The binder covered a largely helical surface of the DNA 5'-3' helicase from Salmonella enterica, where nonpolar side chains lay exposed beside a loop and scattered charged residues. Nothing was measured: every structure and outcome described here was computed.

Target sequence: MSKRKRPQPPHSVEAEQSVLGGLMLDNDRWDEVTTQISAQDFFISAHRTIYSHMQSLVEQGNPIDLITLSESLEQLERLEQVGGFAYLAELSKNTPSAANIIPYAQYIASYGELRQLLLLGNELSDMAGQPRNNVADVLNFAEQKLFAIAQSHQDGGLTDINACFDSVLAGIAQRYEAERGSLSGTPSGL

Starting binder, a 65-residue minibinder: QSSSSSSRRKRLVLAVALFILIEAEDPELDDPEFNRIIDLIKSLLKKNGLDEFAEAADIVRAARQ

Predicted complex (target, then binder):
């Protein structure tokens, strides 16, 4: 396995905190939020744990308020790993309303999908670099994984991914022009 | 904007291809490894109706050399 340095995966801590805090304030927003994201879309491990436990509570018909959530996490011995009661209280306190919860959930979904695509790119690069893997097998693997990623989120997320694509393309073009410039060619700007 | 599985798939494929290109800047890659990765990108793009972006992969190959 290569030990290459990689860019920090895309995420928004503020969007993640806003969704979790918003759900604690207005439990009825759960149905809308869960159509947009799953636990895997959260970048912060503590947030994935919190969201997963919210899902368990909702499935049991329980509220997802501060007390119930903290007790559920404590029973599983996971409260400390999410920052304790103090962090859960901070999420609830620092979220003034759930009015913007869906736009924030859409950011989380978009970043989660982009992280899955980044992981797939790394896997495909590793597979293609090995001469024992033929292209047809690598392509079949890519198609299978792309199908799974596409099924994770159905609507709204692709718009934000296009903006991320433009940033990545600009970064590639910038590195390409810098390499050309170092060969003492014609200067060019991007 | 209308949701379309085909349009969404093409954007996902393009994102993966761009991420592979970024990883292809690994200084530990030798030329055979690099060329296999570029060939994969071209095949992936062409299979998904993104032939115009497959030409960009050849530009990246030429720039490395």
């Amino acid at each position: 396995m290569s030990k290459r340095k990689r860019p920090q995966p895309p995420h928004s801590v503020e969007a993640e905190q806003s969704v979790l805090g918003g759900l604690m304030l207005d439990n009825d927003r759960w149905d809308e939020v869960t159509t947009q994201i799953s636990a895997q879309d959260f970048f912060i491990s503590a947030h994935r744990t919190i969201y997963s436990h919210m899902q368990s509570l909702v499935e049991q018909g329980n509220p997802i308020d501060l007390i119930t959530l903290s007790e559920s996490l404590e029973q599983l011995e996971r409260l400390e790993q999410v920052g304790g009661f103090a962090y859960l209280a901070e999420l609830s306190k620092n979220t003034p309303s759930a009015a913007n919860i869906i736009p924030y959930a859409q950011y989380i979904a978009s970043y989660g999908e982009l992280r899955q695509l980044l992981l797939l790119g790394n896997e495909l690069s590793d597979m293609a670099g090995q001469p024992r893997n033929n292209v047809a097998d690598v392509l079949n693997f890519a198609e299978q994984k792309l199908f799974a990623i596409a099924q994770s989120h159905q609507d709204g997320g692709l718009t934000d991914i296009n903006a991320c694509f433009d940033s990545v393309l600009a970064g590639i073009a910038q590195r390409y022009e810098a390499e050309r410039g170092s060969l003492s060619g014609t200067p060019s700007g991007l | 904007q209308s949701s379309s599985s085909s349009s969404r798939r093409k954007r996902l494929v393009l994102a993966v291809a761009l991420f592979i290109l970024i990883e292809a800047e690994d200084p530990e890659l030798d030329d055979p490894e690099f060329n296999r990765i570029i060939d994969l990108i071209k095949s992936l793009l062409k299979k998904n109706g993104l032939d115009e972006f497959a030409e960009a992969a050849d530009i990246v190959r030429a720039a490395r050399q």

The binder's first helix lay against target L117, L120, L124 and F165, its second covered target A128 and L139, and its third reached target Y176. Each mutant was built from the best design so far, the current lead, and compared with it.

For L12I with L14E, both in the first helix, the predicted outcome was a large loss of affinity. Binder L12 had rested on target E113, L117 and A150, and binder L14 on target F165. The mutant could not be placed reliably, so its contacts were unknown. Branching near the backbone at position 12 or a charge beside an aromatic ring could each have been costly.

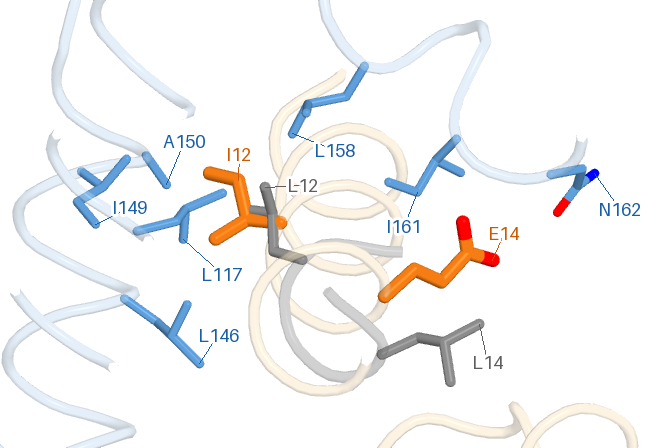
L12I and L14E near target L117, A150 and I161, with old side chains in gray, new ones in orange and target residues in blue. Only one of the repeated predictions is pictured each time, with dashes for its possible hydrogen bonds; the discussion ignores those that don't recur across predictions.

The model indicated that F19H weakened the interface. This first-helix phenylalanine had lain against target L117 and L118, and no dependable pose emerged with histidine. A smaller, more polar ring was probably a poor partner for leucines.

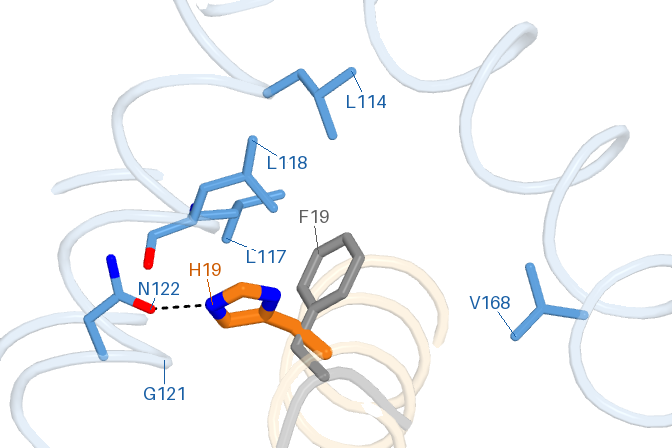
F19H near target L114, L117 and L118.

Introduced into the current lead, V16W produced a large loss in predicted binding. Binder V16, in the first helix, had fitted against target L117 and L120. The mutant's placement was uncertain, but tryptophan may have been too bulky for this spot.

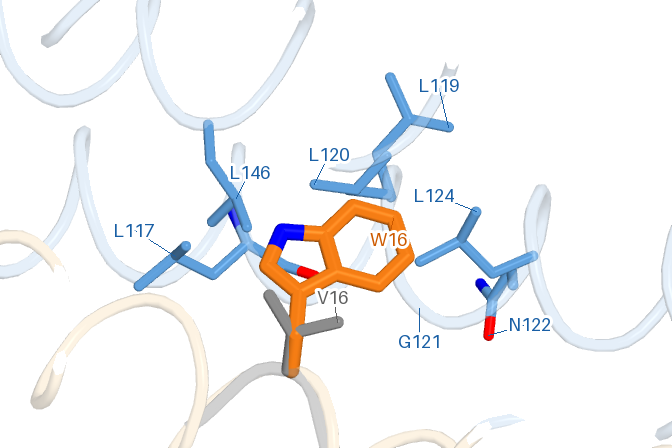
V16W, laid onto the earlier design's pose, near target L117, L120 and L124.

For L44F, in the second helix, the prediction was a gain of affinity. Leucine had touched only target L139, whereas phenylalanine also reached A142 and L146, plausibly covering more nonpolar surface. Elsewhere, binder L18 met target F165, while binder R8 lost its salt bridge to target D155. F44 was carried forward.

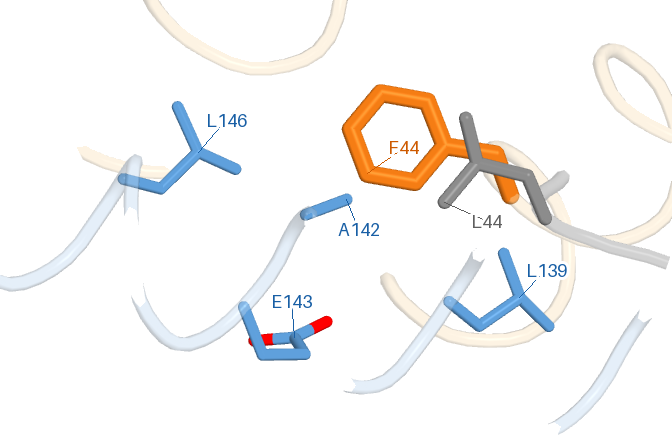
L44F beside target L139, A142 and L146.

According to the model, L12Y with N48Y strengthened the interface. Where leucine had touched target E113 and L117, binder Y12 also spread over L146, I149, A150 and L158 and hydrogen-bonded to E113. Tyrosine seemed well suited to a nonpolar pocket with an acidic rim. Position 48, in the second helix, only grazed the target with either residue. The contacts pointed to Y12, although the substitutions were not tested apart, and both were kept.

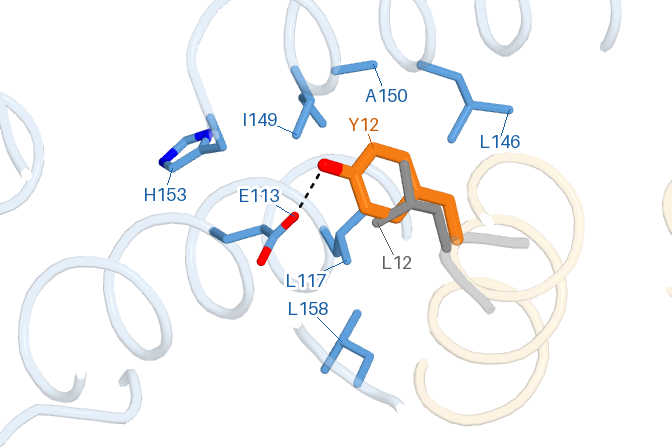
L12Y among target E113, L117, L146, I149 and L158.

Added to this lead, R8K with K47M produced a loss in predicted binding. Binder R8, in the first helix, had formed a salt bridge with target E113 and hydrogen bonds to the backbone of A150, H153 and Q154. Of these polar links, lysine kept only the one to H153. In the second helix, M47 still touched target L139 but could not form the salt bridge that K47 had made with E143. Either loss might have mattered, and the lead stood.

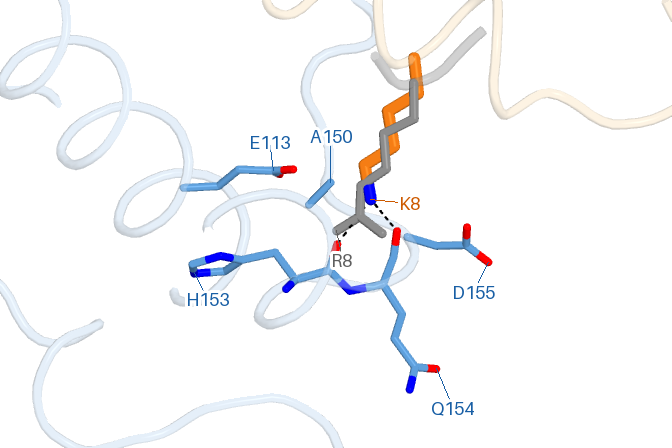
R8K near target E113, A150, H153 and Q154.

For I20M with L40F, the computed outcome was a gain of affinity. In the first helix, M20 kept isoleucine's contacts with target G121 and L124 and added S125. In the second, F40 met the same target residues as leucine had: L124, A128, V138 and L139. Nearby, binder I37 gained contact with target S125 and A128. The new side chains may have filled this patch more snugly, though neither could be credited alone. Both joined the lead.

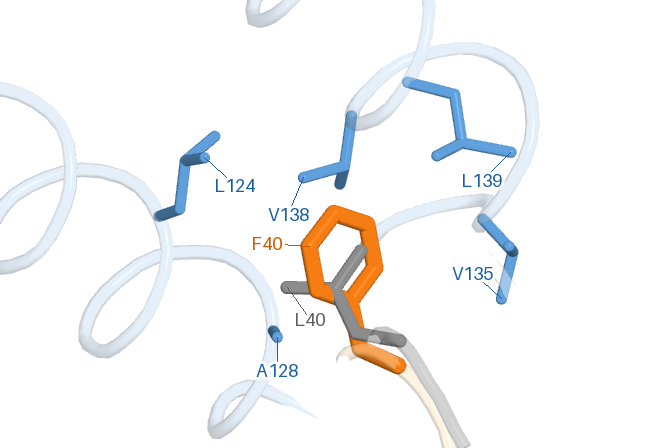
L40F against target L124, A128, V138 and L139.

The model indicated that Y12V with D26Y greatly weakened the interface. No trustworthy pose was obtained. Valine could neither span the pocket that binder Y12 had filled nor hydrogen-bond to target E113. Binder D26, in a loop, had only brushed target S2 and R4, so position 12 was the likelier cause, though a clash from Y26 remained possible.

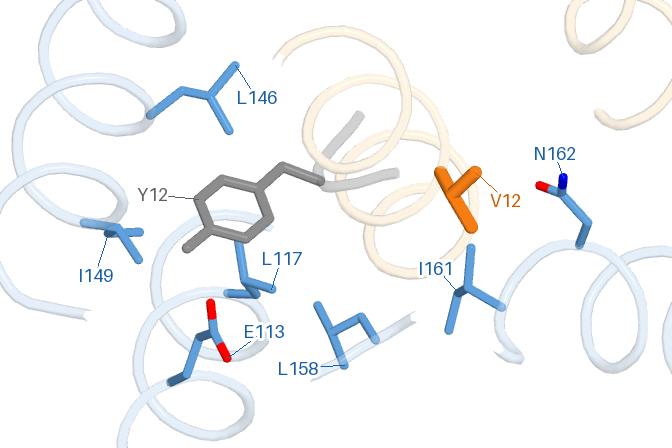
Y12V, laid onto the earlier design's pose, near target E113, L117, L146 and I149.

Introduced into the current lead, E25D produced essentially no change in predicted binding. The shorter acid, at the end of the first helix, still formed a salt bridge with target R175, suggesting that this pairing tolerated either length. E25 was retained.

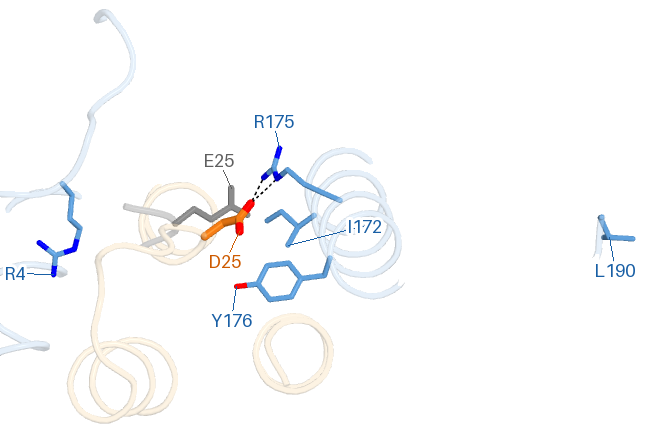
E25D near target I172, R175 and Y176.

For R11S, the predicted outcome was about the same affinity. This first-helix arginine had paired with target D155 and leaned on I161, whereas serine merely grazed I161. Binder R8 also lost its bridge to D155. These charge pairs may have contributed little, as is common where water competes for them. The lead kept R11.

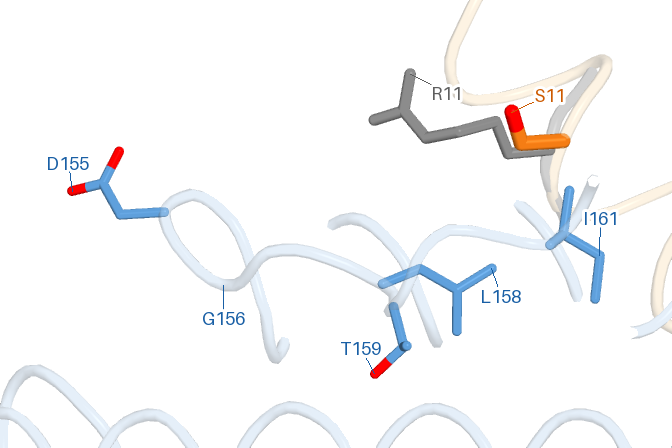
R11S near target D155, L158 and I161.

In the model, the reversion F44L left the interface about as strong as before. Leucine kept target L139 but gave up L124, A142 and L146. The contacts did not explain why the ring had helped earlier yet was dispensable now. Perhaps Y12 and F40, which also touched parts of this surface, made it less important. F44 stayed.

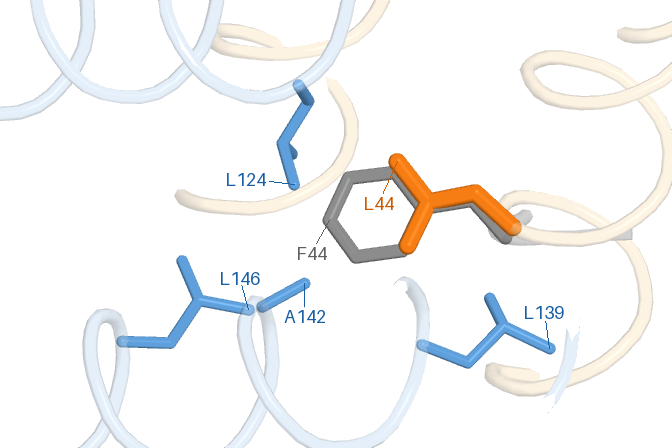
F44L beside target L124, L139, A142 and L146.

Placed in the current lead, Y48F produced no net change in predicted binding. Phenylalanine settled against target E143 and L146, which tyrosine had only skimmed. The hydroxyl thus appeared unimportant and the closer contact of little value, and Y48 remained.

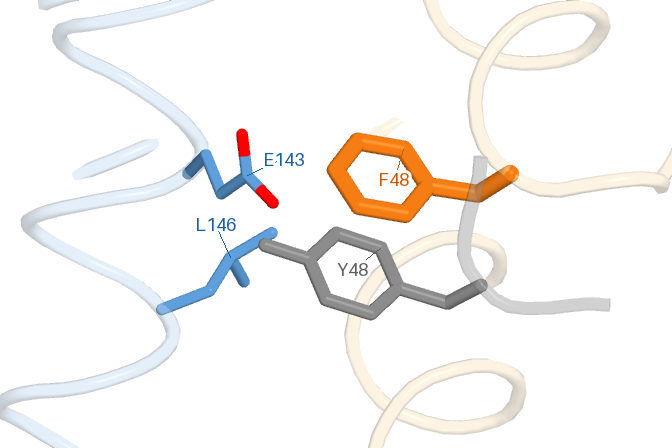
Y48F beside target E143 and L146.

For V16L with A63W, the prediction was a loss of affinity. Binder L16 added target L124 and L146 to valine's contacts, while W63, in the third helix, touched target Y176 just as alanine had. Elsewhere, binder R8 lost its bridge to target D155 and binder I59 left target I172. Crowding at position 16 would fit the earlier V16W result, but W63 could also have been responsible. Wider contact did not guarantee a better design, and neither substitution was kept.

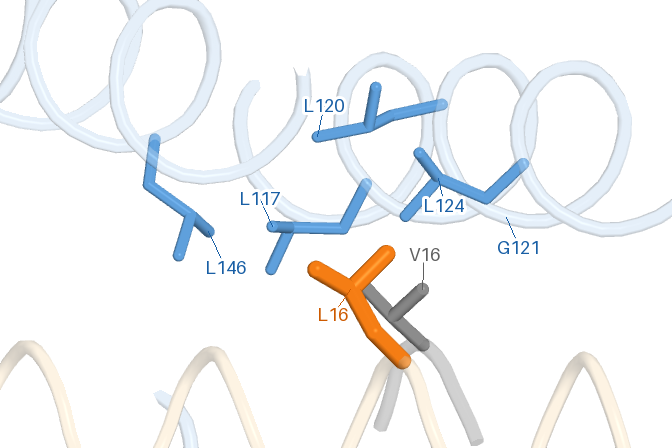
V16L among target L117, L120, L124 and L146.

The model indicated that R8K with F53Y left the interface roughly as strong. Binder K8 preserved hydrogen bonds to the backbone of target A150 and H153 but lost the bridge to D155. In the third helix, Y53 rested on target F165 as phenylalanine had, with no new bond from its hydroxyl. The lead was unchanged.

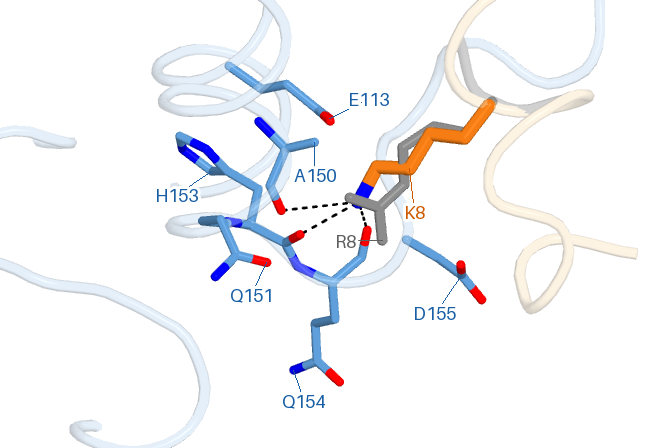
R8K near target A150, H153 and D155.

Introduced alone, R8K produced no appreciable change in predicted binding. Lysine again held the target backbone at A150 and H153, while binder positions 8 and 11 both lost their bridges to D155. This hinted that K47M had caused the earlier loss with R8K, although in that earlier lead R8 had also bridged to target E113. R8 was retained.

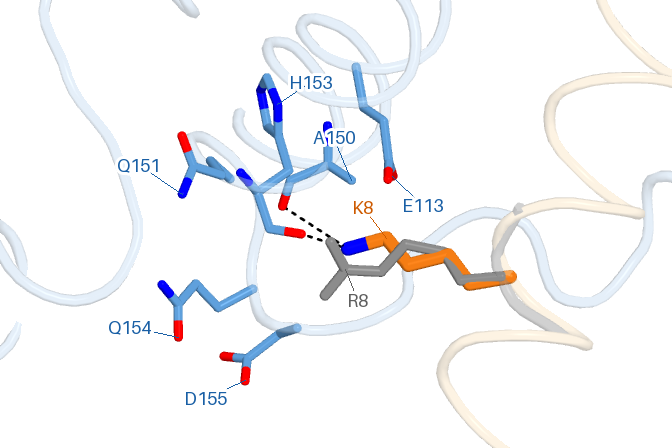
R8K on its own, near target A150, H153 and D155.

For F53K, the predicted outcome was a gain of affinity. Lysine still lay against target F165, but also hydrogen-bonded to N162 and formed a salt bridge with D166. Its hydrocarbon stem probably stood in for the ring while its charged tip made bonds that neither phenylalanine nor tyrosine had made. Binder R11 gained a hydrogen bond to the backbone of target G157, although other third-helix residues lost touch with target L169 and I172. K53 was kept.

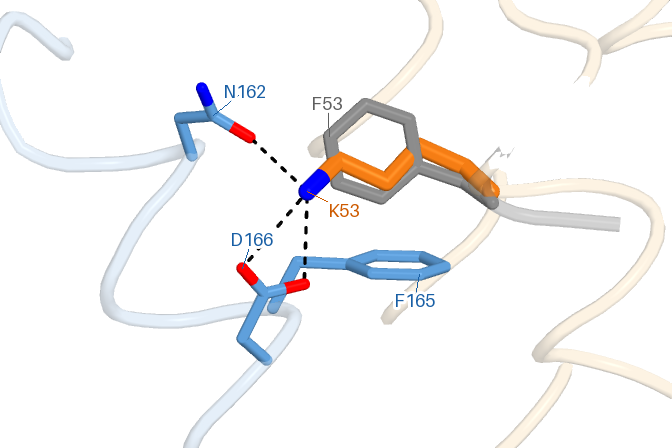
F53K beside target N162, F165 and D166.

That mutant was the best design overall. Carrying L12Y, I20M, L40F, L44F, N48Y and F53K, it had a confidently modelled interface and was predicted to bind far better than the starting design.

Final sequence: QSSSSSSRRKRYVLAVALFMLIEAEDPELDDPEFNRIIDFIKSFLKKYGLDEKAEAADIVRAARQ

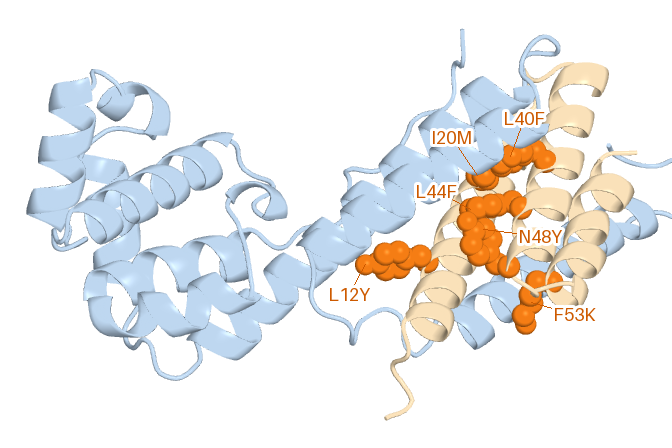
The whole final complex, with the target in pale blue, the binder in pale orange and side chains that differ from the start as orange spheres.

The predictions favored a nonpolar core matched closely to this target's surface. On the binder, that meant tyrosine at 12 to fill the pocket beside target E113, a compact valine at 16, phenylalanine at 19 against target L117 and L118, and methionine at 20 together with phenylalanine at 40 around target L124. Phenylalanine at 44 helped early, though leucine later served as well. Around the core, lysine at 53 suited target N162, F165 and D166, while the model accepted arginine or lysine at 8, serine at 11, either acid at 25 and either tyrosine or phenylalanine at 48. The predictions argued against tryptophan at 16 and histidine at 19. On evidence from paired substitutions only, they also cautioned against isoleucine or valine at 12, an acid at 14, leucine at 16 and removing the charge at 47.